Engineer: The target is cytosine-specific methyltransferase from Helicobacter pylori.

Target sequence: MYKVADIFCGAGGLSYGFSVHPYFELVWANDIDKDAILSYQANHKETQTILCDIAQLHCHNLPCVPIDILLGGPPCQSYSTLGKRKMDEKANLFKEYLRILDLVKPKIFVFENVVGLMSMQKGQLFQQICNAFKERGYILEHAILNALDYGAPQIRERVILVGVLKSFKQKFHSPKPIKTYFFLTNLYFDSP

Starting minibinder: PEYARDYDEELIQEAYRELKEAEAATGDPDDPEVQRLKEELAALILSFVTINEVLSIIDEIEEN

Here is the predicted structure of the unmutated complex.
């Protein structure tokens, strides 16, 4: 049973995938947005939710459960060319993600963001993000995923950065393709 | 097959049903509610694609 935590959890969109398999337990989730936490609770009734600024998360207010998988993607609006510049904490959210990563030390992390992140500062921002994860002992894979390619009725592009702890990788021979659920393909063609 | 009754499939089917009901009710693909439901469905699908990558990594590790 892999223990899962979700920071910047929103309504729990990323967490839904992990509820499908008996291998995972969603232990706790954090977001600063009250409405997001209420939605998350409605969808994940057994998961402990923590409504606070991520900067307020410390050892003393997290569940005493080792976490194997850390999910999350800091809000990207501060990195948008058309985003609002009213958030004075925007650069600190990635630093807070790294602080939680250091605290939790997961075997795997899933870092999610909009594709525009990869082009910011002529790609230098994404390189810095990847280097920060590598310095912490993670081997990285990334993919650009578009929901349209999997049957969605709308474009939704995301960069998914998956980090695997090096000691965990020594049992790992080679990456495999993502398993494909054929029912997803059928759904977008069969609109009852 | 067991995957046809899995939690992920039920969630996606419900999201599709909600979208189709909203499309029928409004008759307008640009309606704000229709657009919101399209975004929610796309996010849901990407979460399952993402979990498949993680499961593939875990399966390879556990086989060794």
């Amino acid at each position: 049973m892999y223990k899962v935590a979700d920071i910047f959890c929103g309504a729990g969109g990323l967490s839904y995938g992990f509820s499908v398999h008996p291998y995972f337990e969603l232990v706790w989730a954090n977001d600063i947005d009250k409405d997001a936490i209420l939605s998350y609770q409605a969808n994940h009734k057994e998961t402990q939710t923590i409504l606070c600024d991520i900067a307020q998360l410390h050892c003393h207010n997290l569940p005493c459960v080792p976490i194997d998988i850390l999910l999350g993607g800091p809000p990207c609006q501060s990195y948008s060319t058309l985003g609002k510049r009213k958030m004075d904490e925007k650069a600190n959210l990635f630093k807070e993600y790294l602080r939680i990563l250091d605290l939790v030390k997961p075997k795997i992390f899933v870092f999610e963001n909009v594709v525009g992140l990869m082009s910011m500062q002529k790609g230098q921002l994404f390189q810095q993000i990847c280097n920060a994860f590598k310095e912490r002992g993670y081997i990285l894979e990334h993919a650009i995923l578009n929901a349209l390619d999997y049957g969605a009725p709308q474009i939704r592009e995301r960069v998914i950065l998956v980090g695997v702890l090096k000691s965990f990788k020594q049992k790992f021979h080679s990456p495999k393709p993502i398993k494909t659920y054929f029912f997803l393909t059928n759904l977008y063609f069969d609109s009852p | 097959p067991e995957y046809a009754r899995d939690y992920d499939e039920e969630l996606i089917q419900e999201a599709y049903r909600e979208l189709k009901e909203a499309e029928a009710a409004t008759g307008d693909p640009d309606d704000p509610e229709v657009q919101r439901l399209k975004e929610e469905l796309a996010a849901l699908i990407l979460s399952f694609v993402t979990i498949n990558e993680v499961l593939s990594i875990i399966d390879e590790i556990e086989e060794n």

Analyst: All structures and binding effects here are computed predictions, with no experimental test behind them.

Engineer: What does Leu19→Met do in the binder's first helix?

Analyst: Predicted binding is unchanged, so the starting design remains the template. Methionine rests on the target's Pro153 just as leucine does, suggesting that either nonpolar side chain suits this loop.

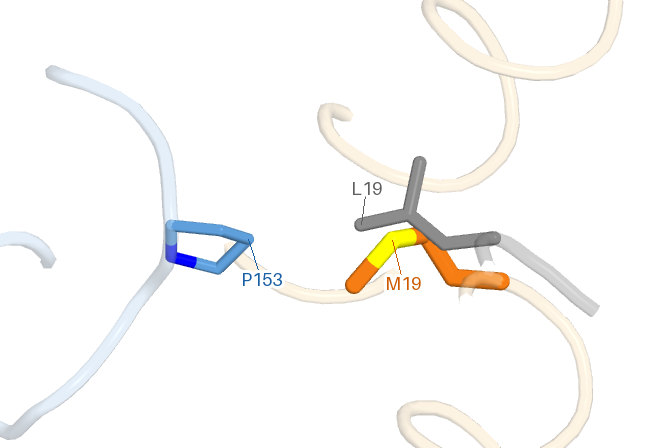
Leu19→Met beside target Pro153, with the old side chain gray, the new one orange and target residues blue. Only one of the repeated predictions is pictured each time, with dashes for its possible hydrogen bonds; the discussion ignores those that don't recur across predictions.

Engineer: What about Lys20→Arg with Asn64→Tyr?

Analyst: The design ranks about level with the template, and neither edit is kept. Binder position 20, in the first helix, has no lasting target contact either way. At the binder's tail, asparagine lies against target His173, while tyrosine only grazes Lys171.

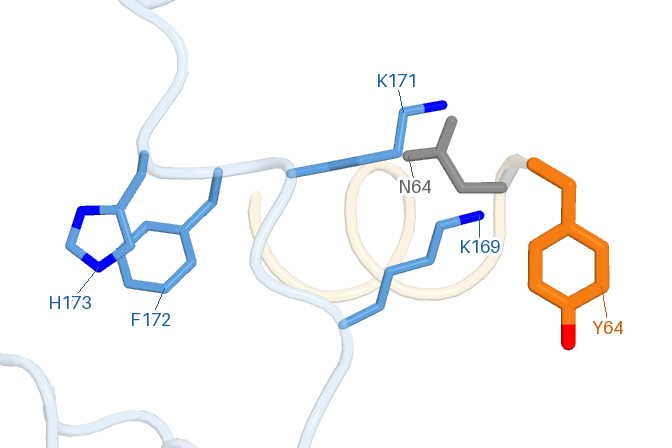
Asn64→Tyr with target Lys169, Lys171, Phe172 and His173.

Engineer: And Glu53→Arg, in the second helix?

Analyst: Predicted binding is improved, and this becomes the template. Glutamate has no stable partner, whereas arginine forms a salt bridge with Glu141 on a target strand. Replacing a like charge with an opposite one probably accounts for the gain.

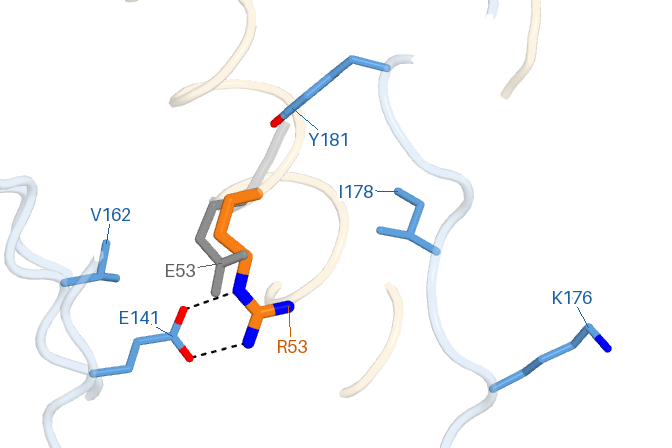
Glu53→Arg with target Glu141, Val162, Lys176, Ile178 and Tyr181.

Engineer: How does Glu39→Asp fare?

Analyst: It scores about the same, so the template stands. This second-helix glutamate skims the target's loop residues Gln154 and Arg156. The shorter aspartate hydrogen-bonds to Gln154, with no evident benefit.

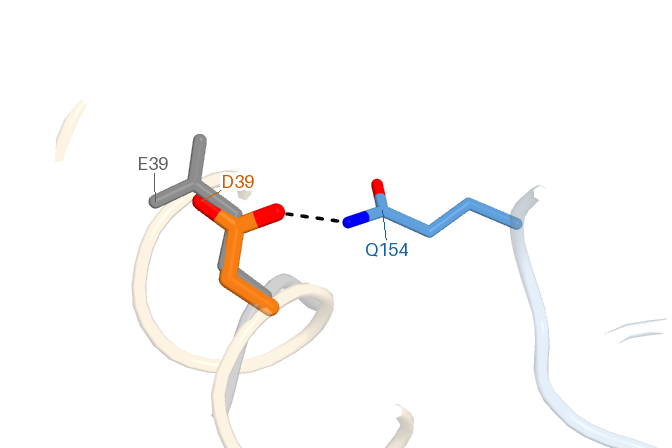
Glu39→Asp beside target Gln154.

Engineer: And Glu39→Thr at the same position?

Analyst: Predicted binding is again unchanged, and Glu39 stays. Threonine also hydrogen-bonds to target Gln154, so in both variants that bond may merely replace one to water. Elsewhere, binder Ile51 gains contact with target Phe24, while binder Thr50 loses target Leu14.

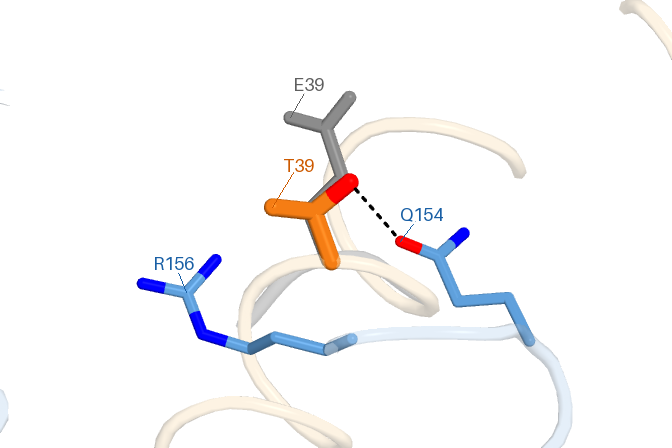
Glu39→Thr with target Gln154 and Arg156.

Engineer: What happens with Asp6→Trp, in the binder's opening loop?

Analyst: The ranking hardly moves, and the edit is left behind. Aspartate has no regular partner here, while tryptophan lies against target Val20 and His21. Binder Ile51 gains contacts too, but binder Leu11 and Ala4 lose theirs with Val20 and His21, so the changes may cancel.

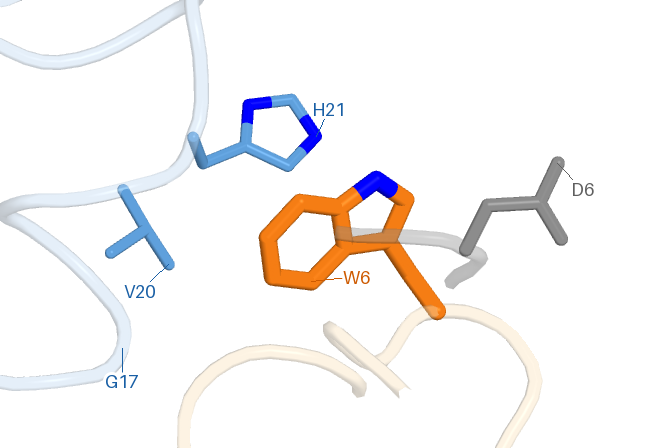
Asp6→Trp near target Gly17, Val20 and His21, with the old binder overlaid on the new pose.

Engineer: What does Val54→Tyr do?

Analyst: This design ranks lower and is set aside. Valine, in the second helix, sits against target Phe18. Tyrosine may be too bulky or polar for that spot, but the model cannot place this design reliably, so its contacts are unknown.

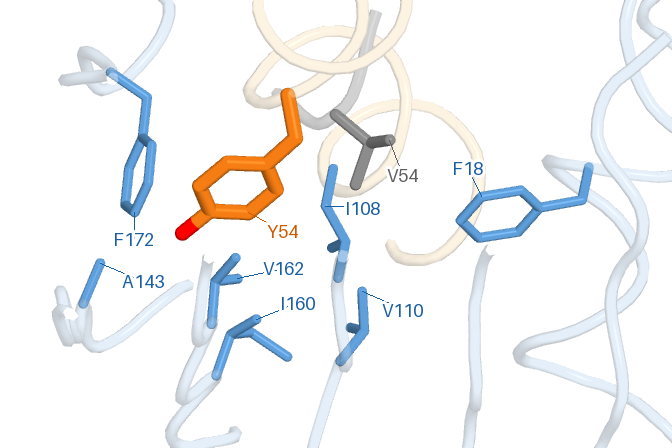
Val54→Tyr among target residues including Phe18, Ile108, Val110 and Val162.

Engineer: How about Arg53→His together with Glu62→Leu?

Analyst: Predicted binding is unchanged, so Arg53 and Glu62 stay. Histidine gives up the salt bridge to target Glu141 but meets Leu145 and hydrogen-bonds to Tyr150. Near the second helix's end, leucine trades glutamate's hydrogen bond to target Tyr2 for contact with Phe172. The binder also shifts. The new contacts may offset the losses, though neither edit can be judged alone.

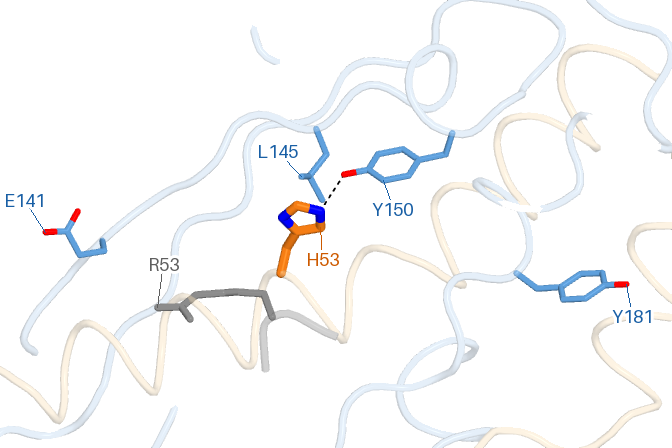
Arg53→His with target Glu141, Leu145, Tyr150 and Tyr181.

Engineer: What follows from the binder edits Tyr16→Arg and Ala42→Tyr?

Analyst: The modelled interface improves, and both join the template. In the first helix, position 16 moves from target Tyr188 to Gly151. In the second, alanine reaches only target Arg156, while tyrosine also covers Ala147 and Ala152, whose small side chains plausibly leave room for a ring. The binder shifts, and its Glu39 forms a salt bridge with Arg156. The credit belongs to the pair.

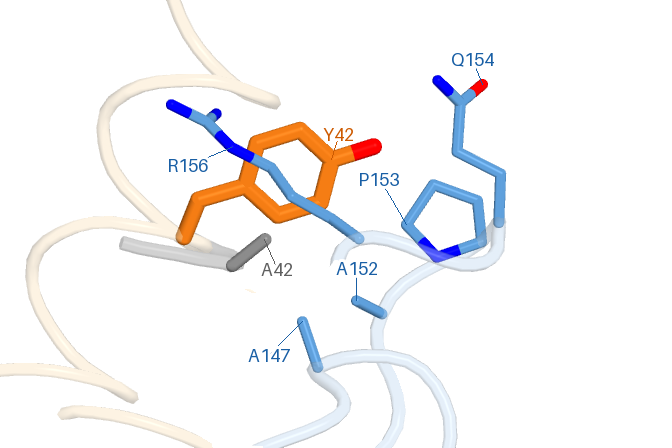
Ala42→Tyr with target Ala147, Ala152, Pro153, Gln154 and Arg156.

Engineer: And Ile58→Glu?

Analyst: Predicted binding is greatly reduced, so Ile58 stays. From the second helix, isoleucine nestles against target Tyr2, Phe24 and Ile108. Burying a charge in that hydrophobic patch is probably costly, although the edited design has no dependable modelled position to confirm it.

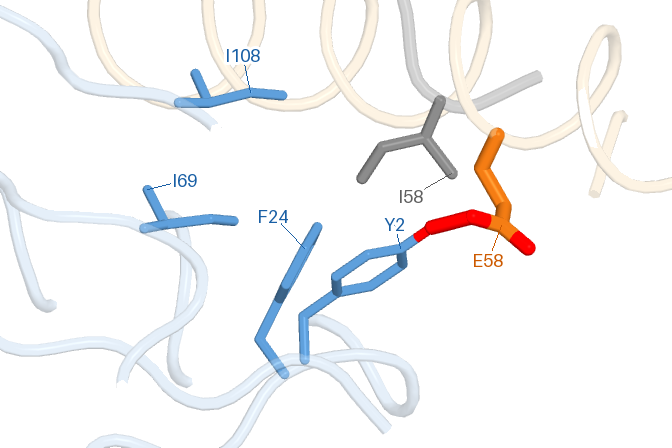
Ile58→Glu with target Tyr2, Phe24, Ile69 and Ile108.

Engineer: What about Val49→Asp with Ser56→Phe, both in the second helix?

Analyst: The pair scores below the template and is dropped. Valine touches target Leu145 and Tyr150; aspartate keeps the first contact and hydrogen-bonds to Tyr150. Serine brushes target Tyr181, while phenylalanine finds no steady partner. Binder Arg53 also loses its salt bridge. A charge on a largely nonpolar surface may be responsible, but neither edit is isolated.

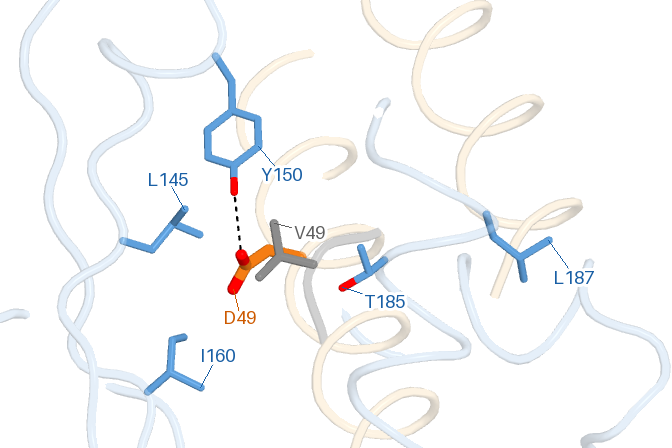
Val49→Asp with target Leu145, Tyr150, Ile160, Thr185 and Leu187.

Engineer: How does Asp8→Gly compare?

Analyst: It ranks higher and becomes the template. Aspartate, in the opening loop, has no consistent contact, and glycine only just reaches target Tyr188, which explains little. Elsewhere, binder Arg16 gains a hydrogen bond to the backbone of target Gly151, and binder Phe48 settles against target Tyr16 and Gly17. Glycine's flexibility may allow these adjustments.

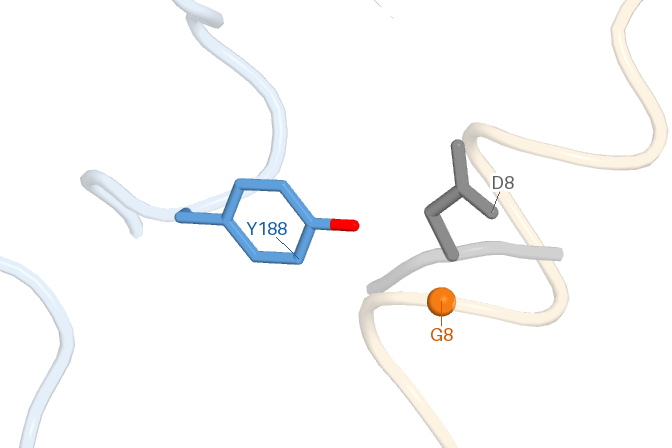
Asp8→Gly beside target Tyr188.

Engineer: What do Ile12→Phe and Leu55→Phe do, one in each helix?

Analyst: The modelled interface deteriorates, and neither is kept. Position 12 goes from glancing contact with target Tyr150 and Tyr188 to lying against Phe183. Position 55 keeps target His21, Tyr23 and Phe24 and adds Tyr181. Despite further new contacts, binder Arg16 loses its hold on target Gly151, which may outweigh the gains.

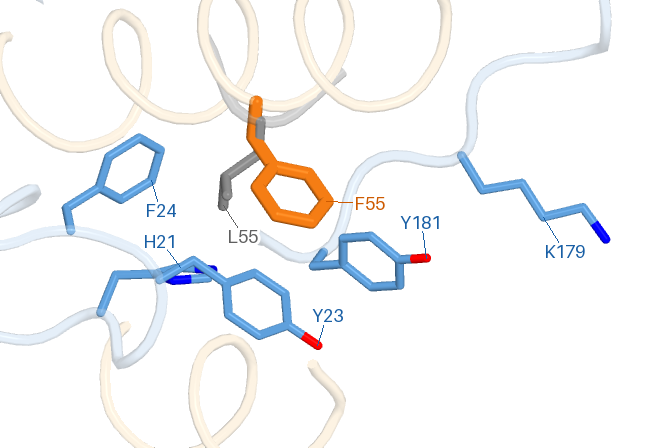
Leu55→Phe with target His21, Tyr23, Phe24, Lys179 and Tyr181.

Engineer: And Glu2→Lys, Leu11→His and Ile51→Leu together?

Analyst: This design scores above the template and replaces it. Position 2, in the opening loop, has no stable target contact before or after. In the first helix, histidine rests against target Tyr16, which leucine scarcely reaches. In the second, Leu51 keeps isoleucine's target partners, Gly17, Phe18, His21 and Phe24. Histidine makes the clearest contact change, but any of the three could contribute.

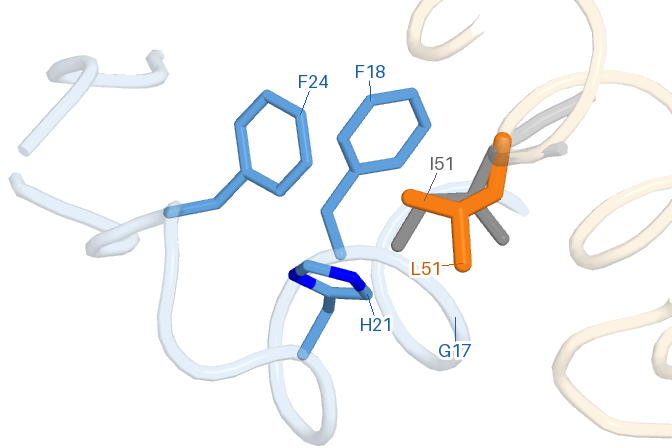
Ile51→Leu with target Gly17, Phe18, His21 and Phe24.

Engineer: What about Asn52→Leu?

Analyst: Predicted binding is reduced, so Asn52 stays. This second-helix position switches from target Thr185 to Leu184. Binder His11 gains a hydrogen bond to target Tyr16, but binder Tyr7 and Val49 lose target His21 and Leu187, respectively. The new nonpolar contact may come at the expense of the wider fit.

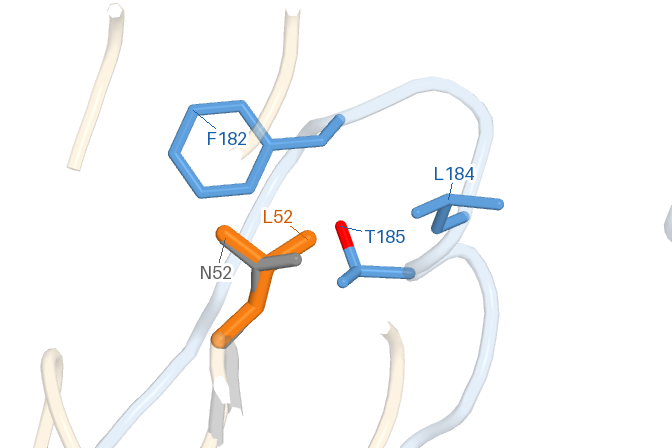
Asn52→Leu with target Phe182, Leu184 and Thr185.

Engineer: Which design ranks highest overall?

Analyst: The one carrying Glu2→Lys, Asp8→Gly, Leu11→His, Tyr16→Arg, Ala42→Tyr, Ile51→Leu and Glu53→Arg. It ranks far above the start, and its interface is modelled with confidence.

Its sequence: PKYARDYGEEHIQEARRELKEAEAATGDPDDPEVQRLKEELYALILSFVTLNRVLSIIDEIEEN

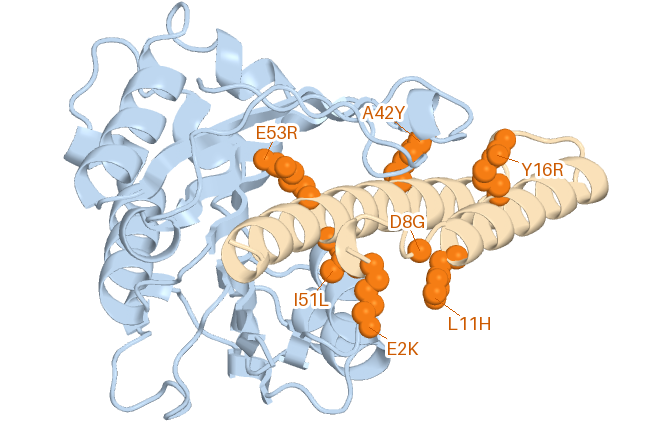
The whole complex, with the target pale blue, the binder pale orange and side chains that differ from the start as orange spheres.

Engineer: What does this target want from a binder?

Analyst: The predictions favor a long second helix with a hydrophobic face. Binder Ile45, Leu46 and Val49 cover the area around target Leu145, and binder Phe48 meets target Tyr16, Gly17 and Val20. Binder Leu51, Val54, Leu55 and Ile58 fit around target Phe18, Phe24 and Ile108, where moderately sized aliphatic side chains appear well suited.

Around that core, they favor binder Arg53 opposite target Glu141, and the combination of binder Tyr42 over target Ala147 and Ala152 with binder Arg16 at target Gly151. Glycine is favored at binder position 8, while Lys2, His11 and Leu51 are supported only as a group.

They argue against a charge at binder position 58 above all, and against tyrosine at 54 or leucine at 52. Aspartate at 49 with phenylalanine at 56 is also disfavored, as are phenylalanines at both 12 and 55. An added ring or hydrogen bond does not by itself improve predicted binding, so each needs weighing against the contacts it displaces.